# Shaping a nanobody against a DUF302 protein

## The starting interface

Our starting design is a nanobody that rests its CDR2 and CDR3 loops against a helix end and the following loop of a DUF302 domain-containing protein from Polyporaceae. Nothing here is measured: every structure and outcome is a computed prediction.

Target sequence: MSKTVVQYTARRVTHETSLPIGEVLARLDKEINKPGGGPPLFRLLREAKDRTELEEGLNALTQGRDFVYFADSAYHRWLNTYFGTTGTPQTYVYVLGNPLIAQTMLQHDLSGALHIPPRILVTEEADAPGTRIVYDDPASTIPVPRSAGESVYAELQGAAETLSEKLEELVQTIIRQDQA

Starting nanobody: QVQLVESGGGSVQAGGSLRLSCAASGTTSSIEVMGWFRQAPGKEREGVAALFTRLRGTYYADSVKGRFTVSLDNAKNTVYLQMNSLKPEDTALYYCAARRKATPLKMKPSEYDYWGQGTQVTVSA

This is the structural model for those sequences.
Amino acid sequence: MSKTVVQYTARRVTHETSLPIGEVLARLDKEINKPGGGPPLFRLLREAKDRTELEEGLNALTQGRDFVYFADSAYHRWLNTYFGTTGTPQTYVYVLGNPLIAQTMLQHDLSGALHIPPRILVTEEADAPGTRIVYDDPASTIPVPRSAGESVYAELQGAAETLSEKLEELVQTIIRQDQA
Amino acid sequence: QVQLVESGGGSVQAGGSLRLSCAASGTTSSIEVMGWFRQAPGKEREGVAALFTRLRGTYYADSVKGRFTVSLDNAKNTVYLQMNSLKPEDTALYYCAARRKATPLKMKPSEYDYWGQGTQVTVSA
């Protein structure tokens, strides 16, 4: 039996917006088709019989966009229960992705599944109106060598950078202020 | 090592409002919960409201829910208790209290490490 520890530097991206969290979440839910995702997505992944069925089902779920909803957790709810409080700032962690994008990385390194699909933190600001959105940059967390001194396959690095670009574009879309 | 100073008490007619303040000084970064207790003559000290300073969750006793609001001004290390729709039953000496531990909220005086001297609130009929 053995254990290996690899240290690596990740980049944490933080966006702040004056938009209230309900508006941010409504925009996010729309961009990732939350009503159509989740259980139907997992059923498709479990039951699709071939590549054609998988691609067609995934394309239907993404609706021409990059990502589909996987799941979310509302941390403020159980924290209020545990501490006997109300009003803890809303704090959601969303899991969202696209297996058609994921395979471009996973075909090179299955350990990438640790960070695929990516997660986004969406939380209310406590001291001011507004919302904070946080994610760890996929290009800094996915193409990580298995041990010190090993190189990362260049195509894995490139695919992870593409995921980073798409994730940043999603966040920019949901926090964009209207120009009236 | 933490000092708590209350202000804002006074007399008001039923239905009126008061805002209590509790300024904290000293090693305030160690405080996880700030809260308000009250004690009417001949009664035990009871919990009124509390706020987790970092988590920001709040607690209210059933008798004050919807009427009282606890809030925090982090820049001033000051906790407020906004008391609306006051009733004669709210008449009491109000104490600010602080707790270093972030365990699940218990509104027992013995769980609080620091106390203010109290500020009187009197509500006349």

Numbering runs sequentially along each chain, without an antibody scheme.

Several binder residues gather around the target's helical F83. From CDR2, F52 lies against target F83 and T85, and L55 against target F83 and T88. From CDR3, P104 meets target Y82 and F83, while L105 forms a backbone-to-backbone hydrogen bond with F83.

Along the target's loops, binder T58 hydrogen-bonds to the backbone of T86 through both its main chain and its side chain. Binder R56 rests on target P89 and A126 and forms a salt bridge with target D127.

Each candidate is made from the best design so far, which we call the template. All edits are in the binder.

## CDR2 and the CDR3 residues around target F83

We begin with R56->I and G57->I, both in CDR2. This candidate is far inferior by the score. Isoleucine cannot replace arginine's salt bridge to target D127, and at 57 it adds bulk where glycine skims target N80 and T85 through T88. No reliable pose emerges, so lost charge and crowding are only plausible explanations.

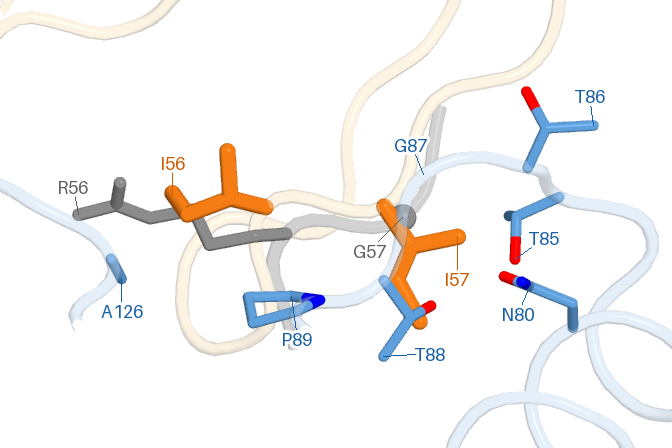
R56->I and G57->I overlaid on the template's pose near target T85 through P89 and A126, with old side chains gray, new ones orange and target residues blue. Dashes in these pictures mark polar contacts in a single prediction; only those that persist from model to model count as bonds in the text.

Next come L55->Y in CDR2 and A102->D in CDR3. By the score, the pair is inferior. A larger, more polar ring replaces the leucine on target F83 and T88, and a charge replaces an alanine that grazes F83. Either could suit that nonpolar ring poorly, but the new contacts are uncertain.

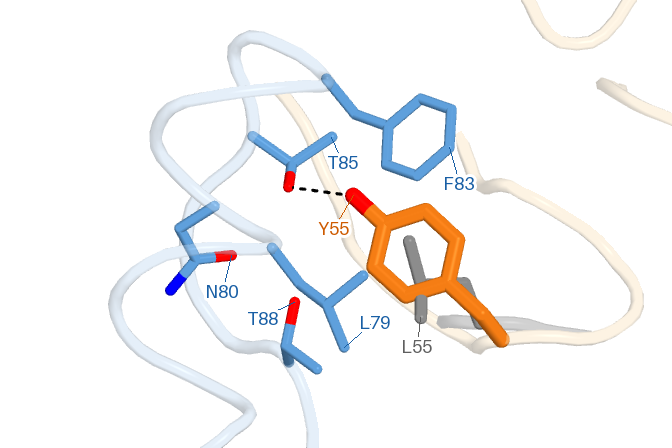
L55->Y beside target L79, F83 and T88.

What about G57->S in CDR2 with T103->F in CDR3? The result is far inferior. Both original residues make only glancing contact, G57 with the target's loop and T103 with target F83. The candidate has no dependable placement, but light contact may not mean there is room to grow.

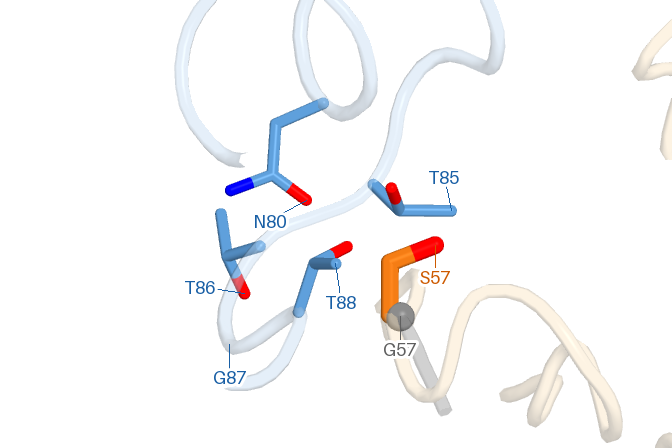
G57->S overlaid on the template's pose, with target N80 and T85 through T88.

Combining G57->H with L105->F in CDR3 gives a far inferior score. Phenylalanine could in principle keep leucine's backbone bond to target F83, so we might suspect the bulk of either new ring. Without a trustworthy pose, we cannot tell.

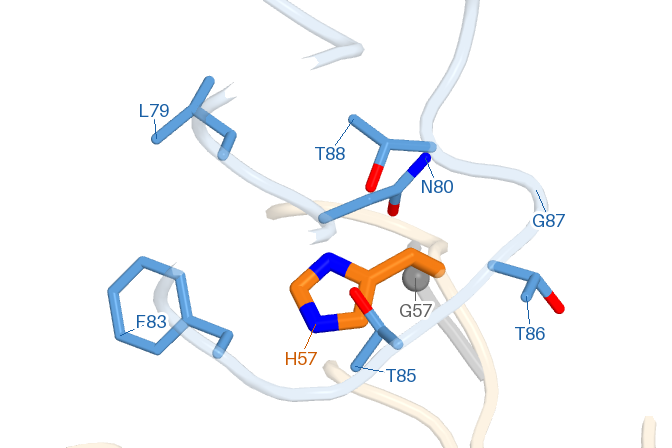
G57->H overlaid on the template's pose, near target N80, F83 and T85 through T88.

Now take F52->M and L55->H, both in CDR2. The score rates this candidate inferior. Two hydrophobic contacts with target F83 change at once, one to a flexible chain and one to a polar ring. That may cover F83 less well, though the arrangement is unresolved.

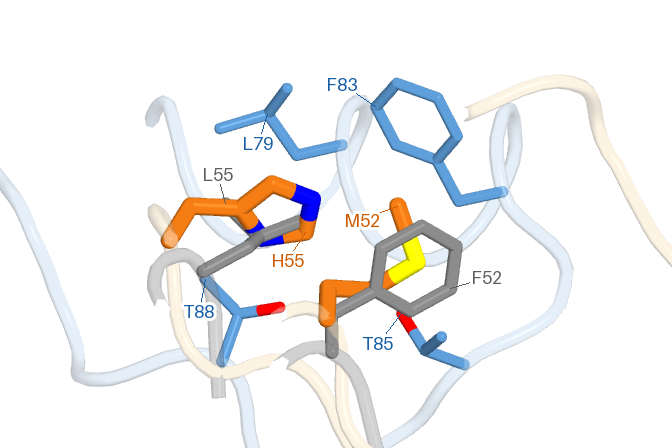
F52->M and L55->H with target L79, F83, T85 and T88.

Staying in CDR2, we have L55->I and Y59->E, which prove inferior. Isoleucine branches closer to the backbone than leucine and may fit target F83 and T88 differently, while glutamate puts a charge where tyrosine brushes target G84. The pose is too uncertain to test either idea, and the starting design is still the template.

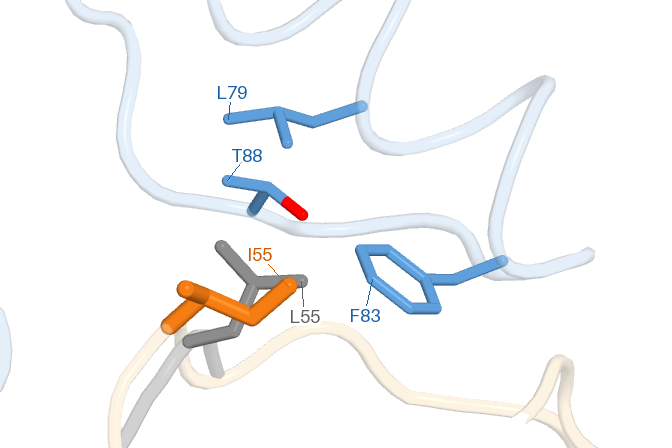
L55->I beside target L79, F83 and T88.

Then come F52->L in CDR2 and T103->G in CDR3. This candidate is superior by the score. Leucine keeps phenylalanine's contacts with target F83 and T85, and glycine, like threonine, only grazes F83. The unedited binder L105 now also rests on target T85. Perhaps smaller residues let the loops settle more closely, though neither edit is tested alone. Both enter the template.

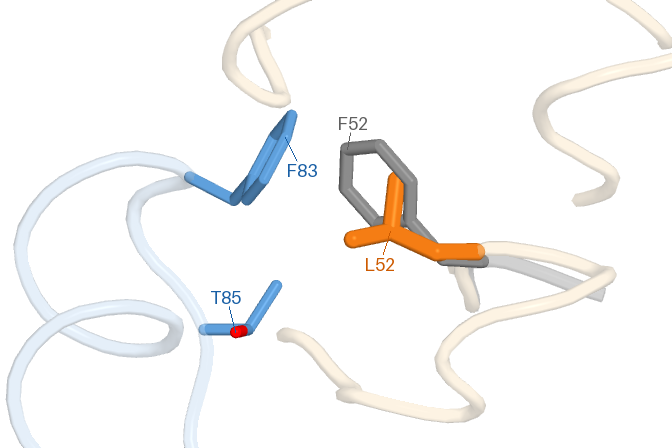
F52->L with target F83 and T85.

## Along the target's T85 to P89 loop

On this template, G57->L and G103->Q together are far inferior. Both glycines lie lightly against the target, one along T85 through T88 and the other at F83. Side chains could crowd these spots or restrict backbone shapes that glycine allows, but there is no reliable pose to inspect.

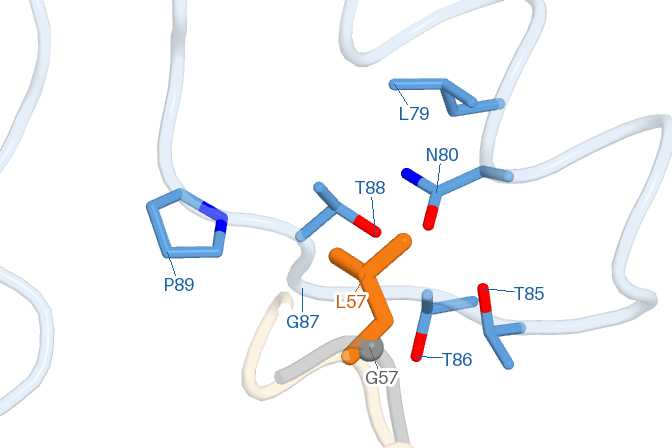
G57->L overlaid on the template's pose, near target L79, N80 and T85 through P89.

Consider G57->A with R100->N in CDR3. By the score it is far inferior, and its placement is uncertain. Binder R100 has no lasting target contact, so suspicion falls on position 57, where even a methyl group may be too much beside the target's loop. Still, R100 could matter indirectly by supporting CDR3.

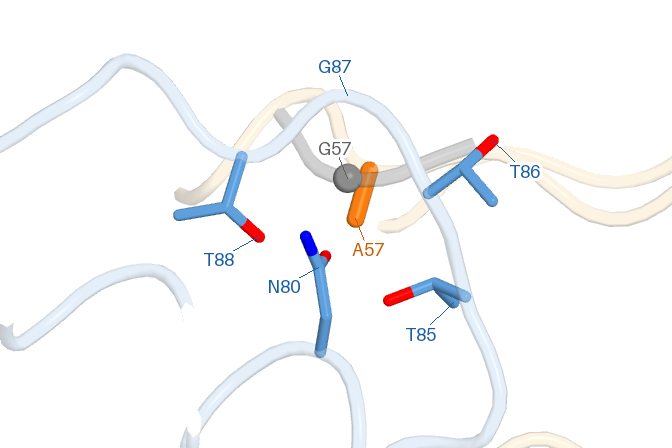
G57->A beside target N80 and T85 through T88.

The CDR2 edits R56->G and T58->N yield a far inferior candidate. Glycine removes the side chain that lies on target P89 and A126 and pairs with D127. Asparagine changes the reach of the polar group that bonds to the backbone of target T86. Disrupting these anchors is a likely cause, although the new contacts cannot be established. The template stays unchanged.

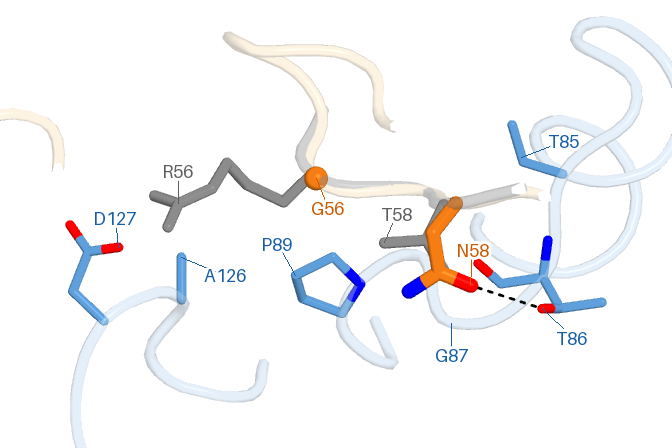
R56->G and T58->N with target T86, P89, A126 and D127.

## Around the target's helix end

Moving to CDR3, we try A102->L and L105->I. The score finds the pair superior. In the template, A102 has no steady contact, whereas leucine reaches target F83. I105 retains both the backbone bond to target F83 and the contact with T85, while binder P104 loses touch with target Y82. Extra hydrophobic cover on F83 may explain the gain, but isoleucine could contribute too. We carry both forward.

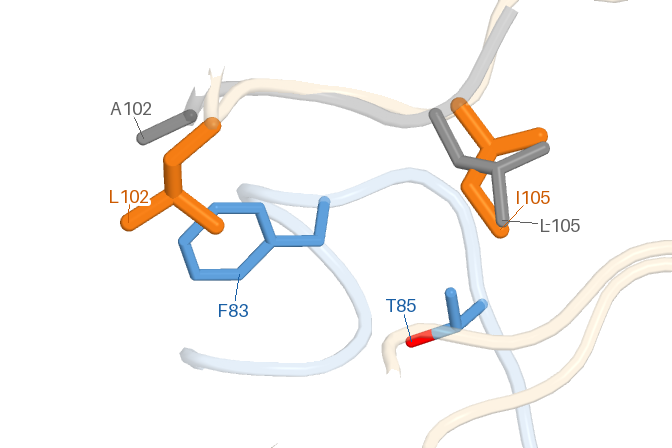
A102->L and L105->I with target F83 and T85.

Back in CDR2, L55->Y with Y59->T comes out far inferior. L55, which in this template rests only on target F83, becomes a tyrosine touching both L79 and F83. T59 hydrogen-bonds to the backbone of target G84, which Y59 merely brushed. These added contacts do not explain the result, and both edits are dropped.

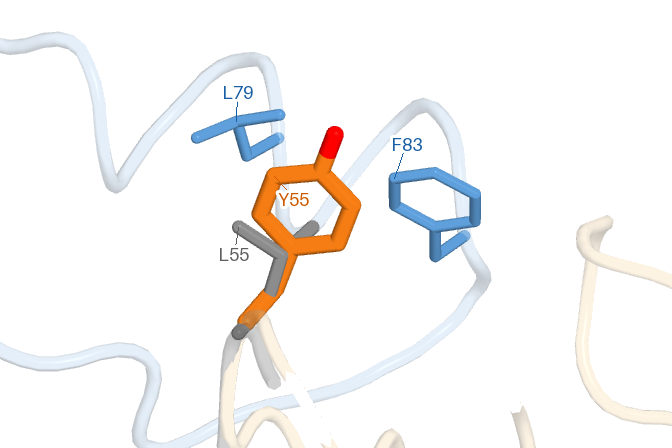
L55->Y with target L79 and F83.

How do P104->Y and M107->A, both in CDR3, fare? They make a superior candidate. Where proline touches only target F83, tyrosine spans Y82, F83 and G84, and binder I105 gains contact with G84 as well. Position 107 has no steady target contact before or after. A broad ring covering the helix end is an appealing explanation, though an indirect effect of removing methionine remains possible. Both join the template.

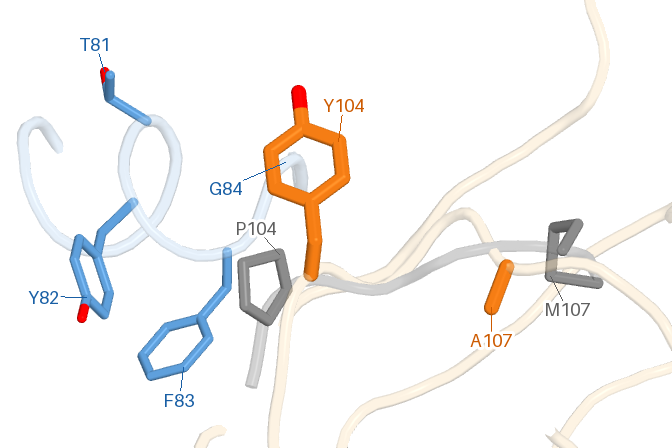
P104->Y and M107->A, shown with target T81 through G84.

With L102->V and G103->M in CDR3, the score is far inferior. Valine still meets target F83, methionine grazes it as glycine did, and binder L55 gains contact with target L79. The contacts offer no clear reason. Shorter reach at 102 or lost backbone freedom at 103 might be responsible. We keep the template.

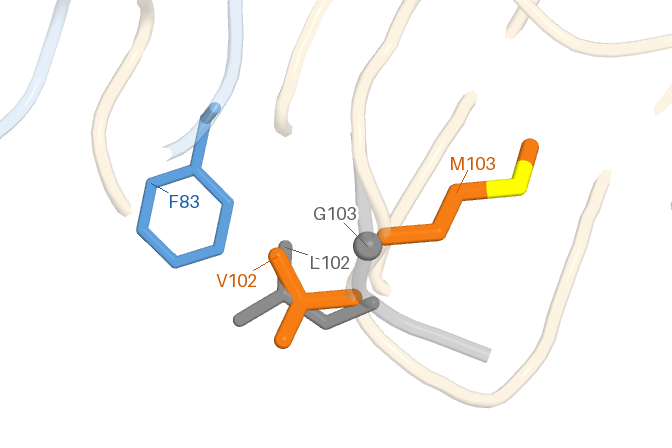
L102->V and G103->M beside target F83.

## Between target F83 and D127

In CDR2, L55->W and R56->Y produce a candidate that is far inferior by the score. Tryptophan is much larger than the leucine on target F83. Tyrosine might lie on target P89 and A126 as arginine does, but it has no positive charge for D127. Crowding and a lost salt bridge are reasonable guesses, since the complex has no dependable pose.

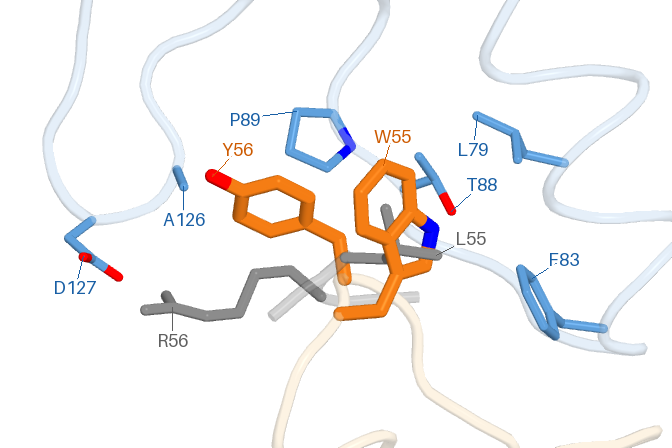
L55->W and R56->Y with target L79, F83, P89, A126 and D127.

## The whole interface

The best design carries F52->L, A102->L, T103->G, P104->Y, L105->I and M107->A. It is far superior to the start by the score, and its interface is predicted with confidence.

Final nanobody: QVQLVESGGGSVQAGGSLRLSCAASGTTSSIEVMGWFRQAPGKEREGVAALLTRLRGTYYADSVKGRFTVSLDNAKNTVYLQMNSLKPEDTALYYCAARRKLGYIKAKPSEYDYWGQGTQVTVSA

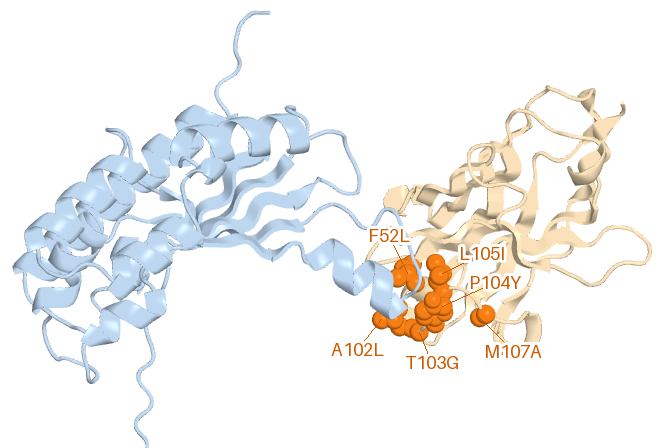
The final complex, with the target pale blue, the binder pale orange and side chains that differ from the start as orange spheres.

So what does this target want from a binder? Because the edits come in pairs, our preferences for single positions are inferences. The predictions favor a largely hydrophobic cradle around target F83: leucines at binder positions 52, 55 and 102, a tyrosine at 104 spanning target Y82 through G84, and an isoleucine at 105 that bonds to the F83 backbone while touching target G84 and T85. They also favor keeping two polar anchors, binder R56 for target D127 and binder T58 for the backbone of target T86.

Glycine is favored at binder positions 57 and 103, where the loops skim the target. The changes to avoid, by these predictions, are adding side chains at those two positions, giving up the arginine at 56, and trading the leucine at 55 for a ring or a differently branched chain.